# Mutating a minibinder against a DUF5713 family protein

A lone tyrosine stands out on the largely helical binding site of the target, a DUF5713 family protein from Bacillota. It shares that surface with isoleucines, valines and several acidic side chains.

The target sequence, which may be one domain of the protein: MDKIKLIITQVVHFLEEGKHSIEEVQQKLDEMTIAINELQNEFYQNDSEIETVARDSIGITVEEILQYFELDIDIEDALRKREW

The starting minibinder, 94 residues long: MSVLERFREVSRRYRRRVPKEDKSKSLAIALINFFFTLEIEEAGDDEDAAERALEQAEEILEYVENADDGNYISFALEFFDSDDYADALERLAR

Structure prediction before any mutation:
Amino acid sequence: MDKIKLIITQVVHFLEEGKHSIEEVQQKLDEMTIAINELQNEFYQNDSEIETVARDSIGITVEEILQYFELDIDIEDALRKREW
Amino acid sequence: MSVLERFREVSRRYRRRVPKEDKSKSLAIALINFFFTLEIEEAGDDEDAAERALEQAEEILEYVENADDGNYISFALEFFDSDDYADALERLAR
């Protein structure tokens, strides 16, 4: 779980550093999402899985990040690479 | 009701009570809710650990909700990177 916190925190830090194009933000969100996919696979291999509540919380958190930075990216596009 | 279900209700309560115009506070509350959802889920069957995490989350959420000023984003990020939870609360209370 600490790795997921770090992944989300890195996106917030990236966005805090300055203005980015929508393309740059989408690429960062794709990288974030792929990293979370890899962690989900680790949980699955250990007979564990991220519960539905944690998955919903990731979505809610990303949506709030987009609103805070005034990014006009739909949540479905933001997490388009998710496998969870 | 499980600890995780109780925290789910706590999370919804605090998110509703913050004006959407206060985006900084809204994001801080969302980050705190997310991180403590993960903490409670990691506790699993350890009810004492889950209960402690819920209590910590409520204390932090109350401080952030009632704060008149502050960079709530930096607080949320530093809180989860810090070993000194009590010091973070004291900074908010000053």

All structures and outcomes here are computed, and none has been checked by experiment.

Binder helix 2 supplies most of the starting interface, with helices 1 and 4 also reaching the target. Each design is compared with the template, meaning the best design so far. Mutations are always in the binder, and residues belong to the binder unless identified as the target's.

## Design 1: Arg8Leu + Lys23Asn

Arg8Leu + Lys23Asn is predicted to be tolerated. On helix 1, Leu8 rests against target Val53 as the arginine does. On helix 2, Asn23 keeps the lysine's contact with target Tyr68 but trades a salt bridge to target Glu70 for a hydrogen bond to target Gln67. Ser26 also gains a hydrogen bond to target Glu64, so gains may offset the loss. The starting design remains the template.

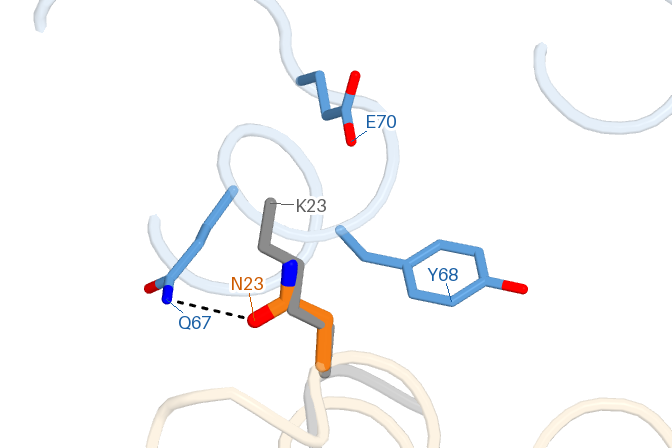
Lys23Asn beside target Gln67, Tyr68 and Glu70, with the old side chain in gray, the new one in orange and target residues in blue. Here and below, any dashes link polar atoms that lie close in one sampled model; the text counts only contacts that most of the models share.

## Design 2: Ala30Ser

With Ala30Ser, predicted affinity is essentially unchanged. Either small side chain on helix 2 fits against target Glu64. Elsewhere, Ser26 gains a hydrogen bond to that glutamate, Glu39 settles against target Lys5, and Glu41 shifts its packing from target Glu51 to target Val53. These adjustments bring no evident net benefit, and Ala30 stays.

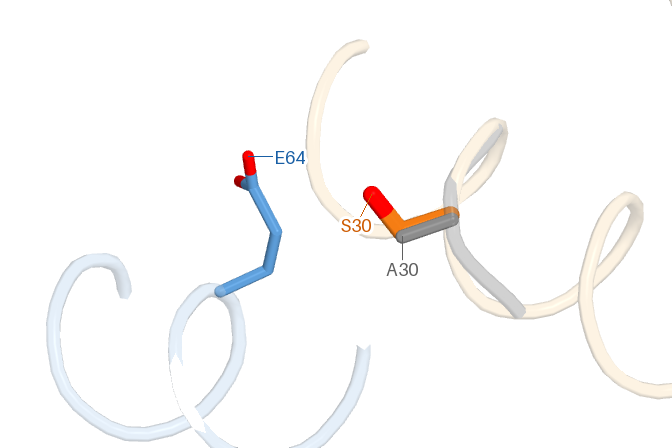
Ala30Ser next to target Glu64.

## Design 3: Leu77Val

Leu77Val leaves predicted affinity about where it is. This helix 4 position touches target Thr9 with either side chain, which suggests that the shorter hydrophobic group is enough for that contact. The template keeps leucine.

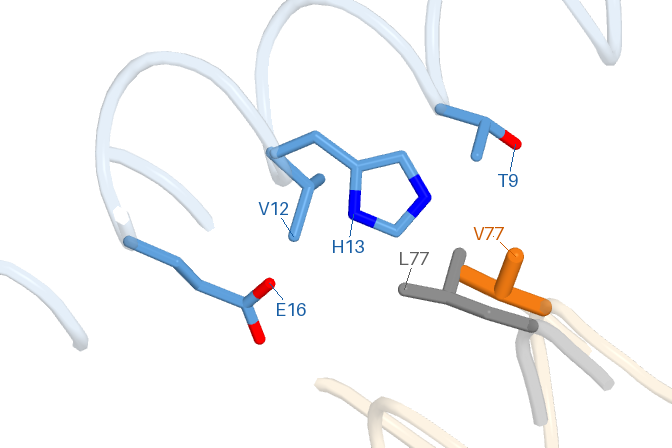
Leu77Val with target Thr9, Val12, His13 and Glu16.

## Design 4: Phe34His + Glu41Asn

Predicted affinity decreases with Phe34His + Glu41Asn. In the template, Phe34 sits midway along helix 2 among target Ile4, Ile8, Ser57 and Ile58, while Glu41 hydrogen-bonds to the backbone of target Glu51. The variant cannot be placed reliably, so its contacts are unknown. A polar imidazole plausibly suits those isoleucines poorly, but either mutation could be responsible, and both are dropped.

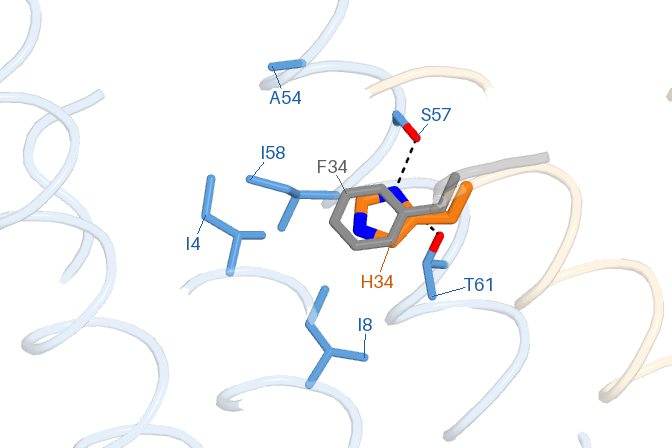
Phe34His among target Ile4, Ile8, Ala54, Ser57, Ile58 and Thr61.

## Design 5: Ser26Thr + Glu42Pro

Ser26Thr + Glu42Pro, both on helix 2, is predicted to be tolerated. Residue 26 only grazes target Glu64, before and after. Pro42 loses the glutamate's hydrogen bond to the backbone of target Met1 and hardly reaches that residue. On helix 4, Leu77 picks up target Val12 while Ile73 leaves target Tyr68. The changes appear minor or compensating, and the template stands.

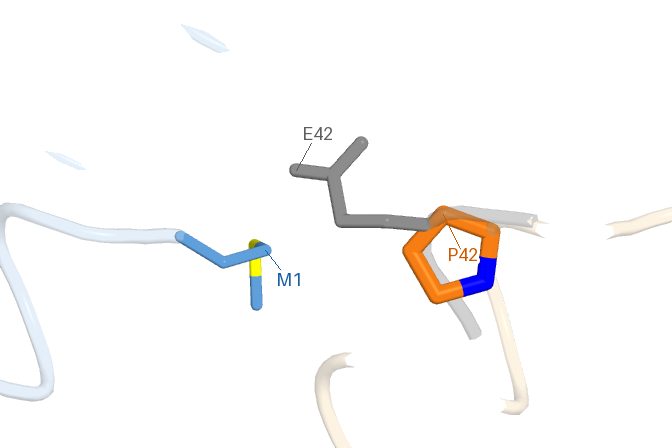
Glu42Pro near target Met1.

## Design 6: Glu42Pro

Glu42Pro alone also gives about the same predicted affinity. Proline lies against target Met1 without the glutamate's hydrogen bond, so that bond looks dispensable. Proline usually disrupts helices, but its position toward the end of helix 2 may limit the cost. It is not carried forward.

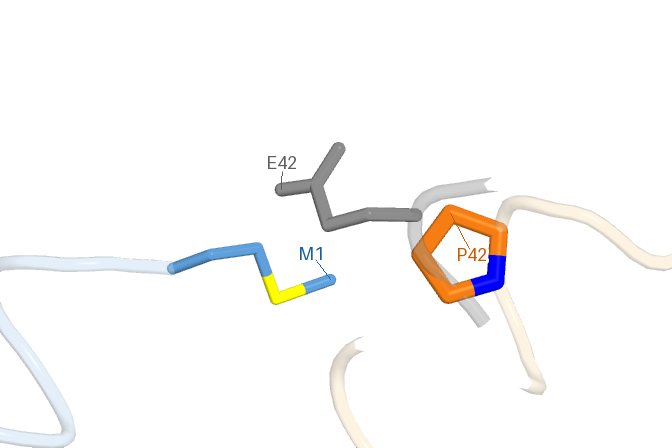
The Glu42Pro mutation and target Met1.

## Design 7: Phe80Met + Asp81Arg

Predicted affinity increases with Phe80Met + Asp81Arg. Neither original helix 4 residue holds a consistent contact with the target. Met80 now reaches target Lys5 and Ile8, while Arg81 still has no stable partner. Other packing appears too: Thr37 with target Ser57, Glu41 with target Met1, and Leu77 with target Val12.

Flexible methionine may fit where a rigid ring cannot, and replacing aspartate with arginine may suit an acidic target. Their contributions cannot be separated, and both enter the template.

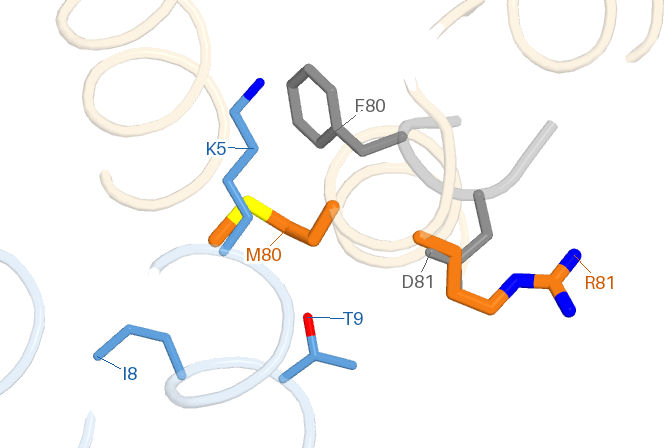
Phe80Met + Asp81Arg with target Lys5, Ile8 and Thr9.

## Design 8: Phe34Lys + Glu41Gln

Phe34Lys + Glu41Gln is predicted to be severely damaging. The template's Phe34 nestles among target Ile4, Lys5, Ile8, Ser57 and Ile58, and Glu41 meets target Met1 and Glu51. No dependable binding arrangement emerges for the variant. Burying a charge among isoleucines is a likely cost, although Gln41 may contribute. Neither mutation is kept.

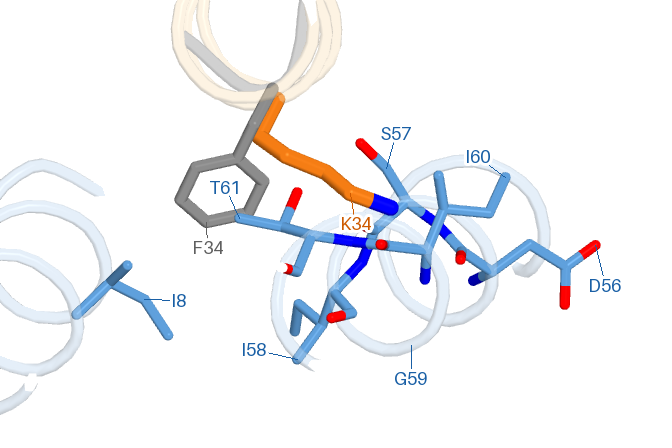
Phe34Lys, with the variant laid onto the template's pose, beside target Ile8 and the stretch from target Asp56 to Thr61.

## Design 9: Ala30Tyr + Glu39Asp

For Ala30Tyr + Glu39Asp, predicted affinity is lower. Tyr30 keeps the contact with target Glu64 and extends to target Ile60. Asp39, like the glutamate, forms a salt bridge with target Lys5 while lying near the negative charge of target Asp2. Along helix 2, Phe34 gains target Thr61, but Thr37 loses target Val53 and Ser57, and Glu41 loses target Met1. The bulky ring may shift the helix, though its effect is not isolated. The template is unchanged.

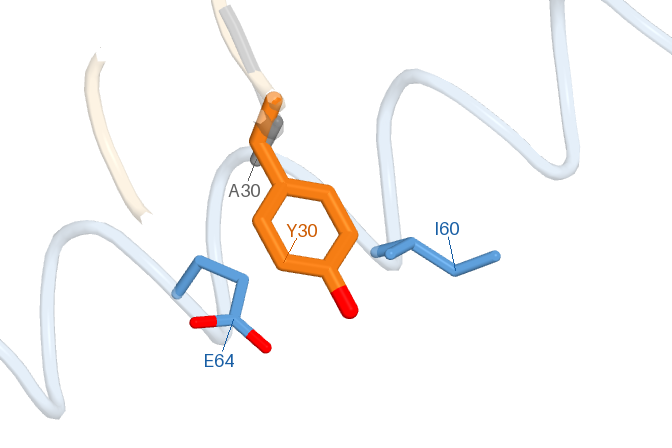
Ala30Tyr against target Ile60 and Glu64.

## Design 10: Phe34Tyr

Predicted affinity decreases sharply with Phe34Tyr. The mutation only adds a hydroxyl to the ring that sits among target Ile4, Ile8 and Ile58, yet the complex can no longer be modelled with confidence. This pocket probably lacks either room for the hydroxyl or a partner to replace the water it would shed. Phe34 stays in the template.

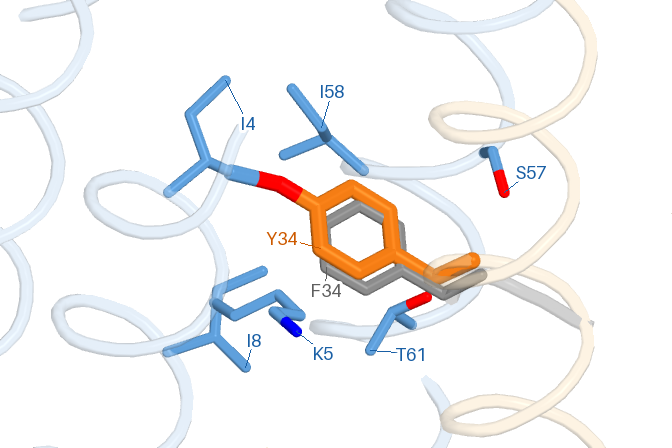
Phe34Tyr surrounded by target Ile4, Lys5, Ile8, Ser57, Ile58 and Thr61.

## Design 11: Leu27Arg + Leu38Asp

Leu27Arg + Leu38Asp gives far lower predicted affinity. On the template's helix 2, Leu27 lies against target Glu64, Ile65 and Tyr68, and Leu38 against target Met1, Ile4 and Lys5. The variant has no trustworthy placement. Each new charge has an opposite charge nearby on the target, but that apparently cannot repay the lost hydrophobic packing. The pair is discarded, with the share of each unknown.

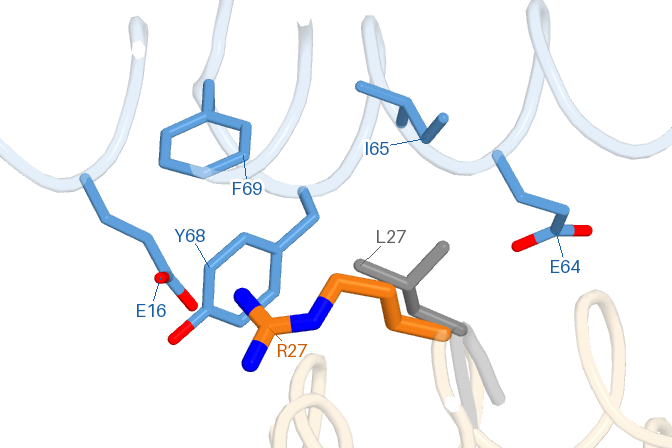
Leu27Arg with target Glu16, Glu64, Ile65, Tyr68 and Phe69.

## Design 12: Glu41Arg

Glu41Arg is predicted to be strongly advantageous. Glu41 hydrogen-bonds to the backbone of target Glu51, but also brings like charges together. Arg41 instead forms a salt bridge with that glutamate and lies along target Ile50. Turning repulsion into attraction probably explains much of the gain from this single mutation.

Farther away, Leu4 reaches target Ile50 and Arg81 hydrogen-bonds to target His13. Glu5 comes near the like-charged target Glu49, while Glu39 leaves target Asp2 and Lys5. Arg41 joins the template.

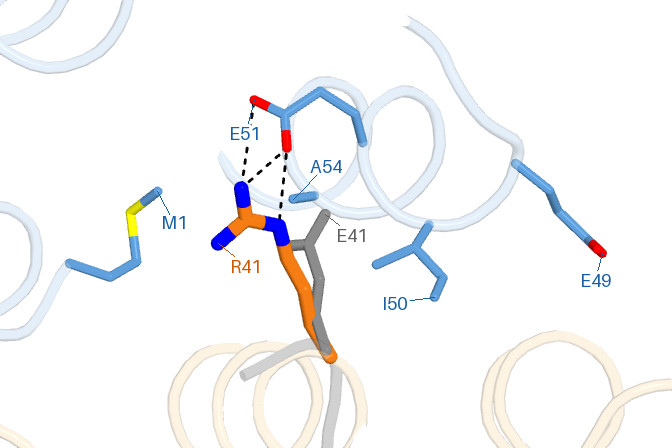
Glu41Arg beside target Met1, Glu49, Ile50, Glu51 and Ala54.

## Design 13: Arg41His + Arg81Ile

With Arg41His + Arg81Ile, predicted affinity is much lower. His41 touches target Met1 and Ile50 but lacks the salt bridge to target Glu51, as expected of a shorter, mostly neutral side chain. Ile81 gives up the hydrogen bond to target His13 and merely brushes target Thr9. Arg8 also loses a salt bridge to target Asp56. New bridges from Arg15 to target Glu64 and from Glu39 to target Lys5 apparently do not compensate, and both arginines are retained.

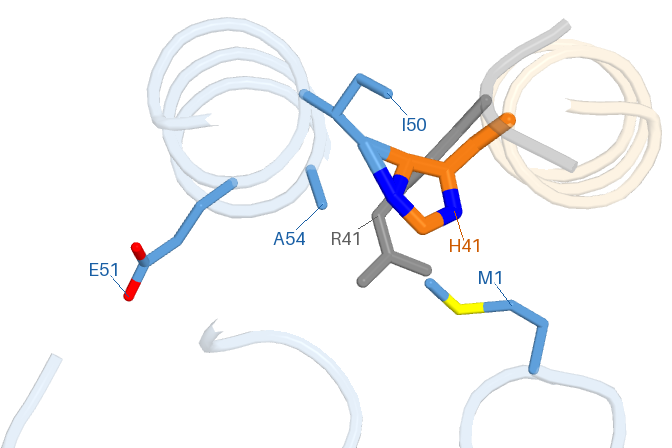
Arg41His near target Met1, Ile50, Glu51 and Ala54.

## Design 14: Arg15Ser + Leu38Lys

Arg15Ser + Leu38Lys is predicted to be highly damaging. In the template, Arg15 on helix 1 leans on target Ile60, and Leu38 on target Met1 and Lys5. The variant's position is too uncertain to read contacts from. Lys38 may put a charge in a hydrophobic spot beside target Lys5, while Ser15 may be too short to reach its partner. Neither is adopted.

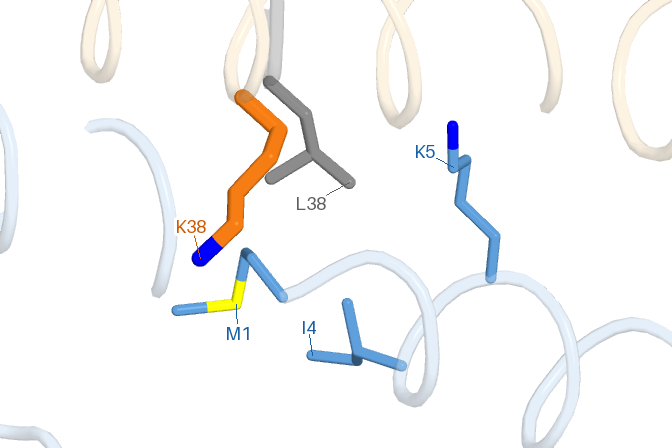
Leu38Lys, with the variant superimposed on the template's pose, near target Met1, Ile4 and Lys5.

## Design 15: Arg8His + Phe79Ile

Predicted affinity decreases steeply with Arg8His + Phe79Ile. Arg8 covers target Val53 and pairs with target Asp56, whereas His8 only skims the valine. On helix 4, Phe79 has a marginal contact with target Lys5, and Ile79 has nothing persistent. Hydrogen bonds from Arg81 to target His13 and from the Ser82 backbone to target Lys5 vanish, though Glu39 regains its bridge to that lysine.

The lost Arg8 salt bridge is a plausible cause. The tolerance of Leu8 in design 1 fits, since that template lacks the bridge and leucine preserves the packing. Ile79 may also matter, and both mutations are dropped.

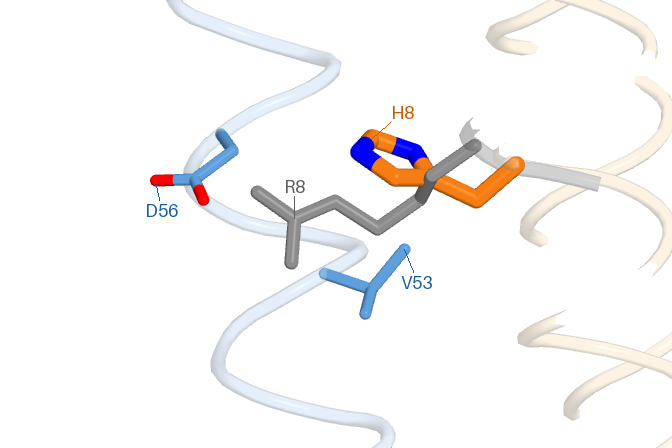
Arg8His with target Val53 and Asp56.

## Design 16: Leu4Ala + Phe34Leu

Predicted affinity is higher with Leu4Ala + Phe34Leu. On helix 1, Ala4 keeps the contact with target Ile50 and exchanges target Val53 for Glu49. Leu34 retains target Ser57 and Ile58, gives up target Ile4, Lys5 and Ile8, and adds target Thr61. Ala30 now meets that threonine through packing and a backbone hydrogen bond, while Leu38 moves from target Met1 to Asp2.

Smaller nonpolar side chains may let the helices seat more closely, though neither mutation is tested alone. Both pass into the template.

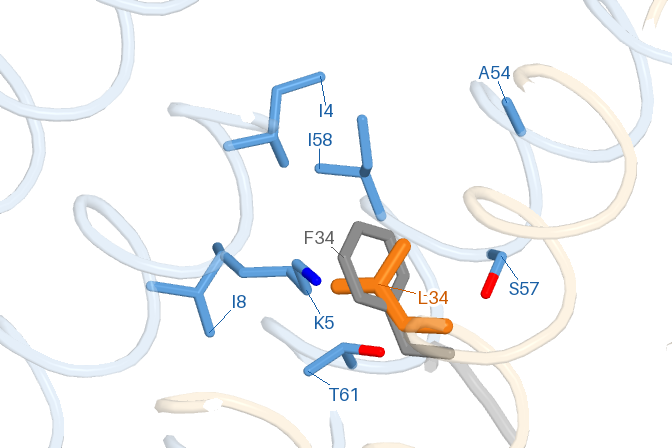
Phe34Leu among target Ile4, Lys5, Ile8, Ala54, Ser57, Ile58 and Thr61.

## Design 17: Ala4Arg + Thr37Ile

Ala4Arg + Thr37Ile is predicted to be damaging. Ala4 sits against target Glu49 and Ile50, whereas Arg4 scarcely reaches the glutamate despite its opposite charge. Ser2 also loses its hydrogen bond to target Glu49. On helix 2, Ile37 touches target Val53 and Ala54 just as threonine does, so the contacts reveal nothing about its role. A loosened start of helix 1 may explain the result, and the template stands.

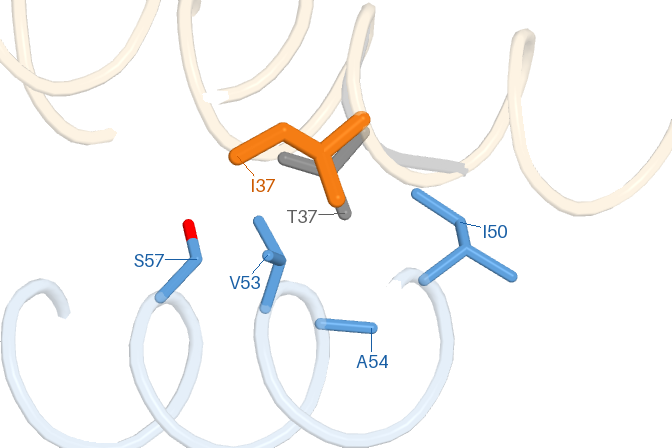
Thr37Ile beside target Ile50, Val53, Ala54 and Ser57.

## Leu4Ala + Phe34Leu + Glu41Arg + Phe80Met + Asp81Arg

Design 16 is the best overall, carrying these mutations from designs 7, 12 and 16. Its predicted affinity is far higher than the starting design's, and its interface is modelled with confidence.

Its sequence: MSVAERFREVSRRYRRRVPKEDKSKSLAIALINLFFTLEIREAGDDEDAAERALEQAEEILEYVENADDGNYISFALEFMRSDDYADALERLAR

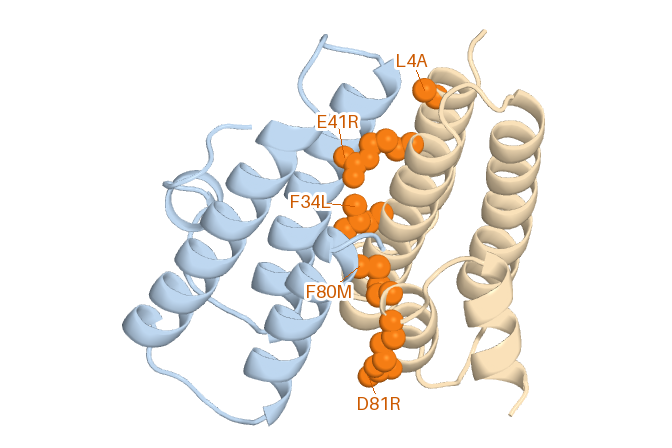
The whole final complex, with the target in pale blue, the binder in pale orange and side chains that differ from the start as orange spheres.

## What this target wants from a binder

The predictions favor a nonpolar face on helix 2: Leu27 against target Ile65 and Tyr68, Leu34 against target Ile58 and Thr61, and Leu38 against target Ile4 and Lys5. Position 34 accommodates phenylalanine or leucine, and position 30 suits a small residue such as alanine or serine.

Around that face, they favor arginines that reach the target's acidic residues. Arg41 with target Glu51 has the clearest support, and Arg8 with target Asp56 appears useful too. Met80 against target Lys5 and Ile8, Arg81 at target His13, and Ala4 beside target Glu49 and Ile50 are favored on the evidence of paired mutations. Positions 23, 26, 42 and 77 accept the substitutions tried on the starting design.

The predictions argue against polar groups at position 34, even a single added hydroxyl, and against an acid at 41. With less certainty, because the mutations come in pairs, they also disfavor charges at 27 and 38, a bulky ring at 30, histidine in place of Arg8 or Arg41, and Arg4 combined with Ile37.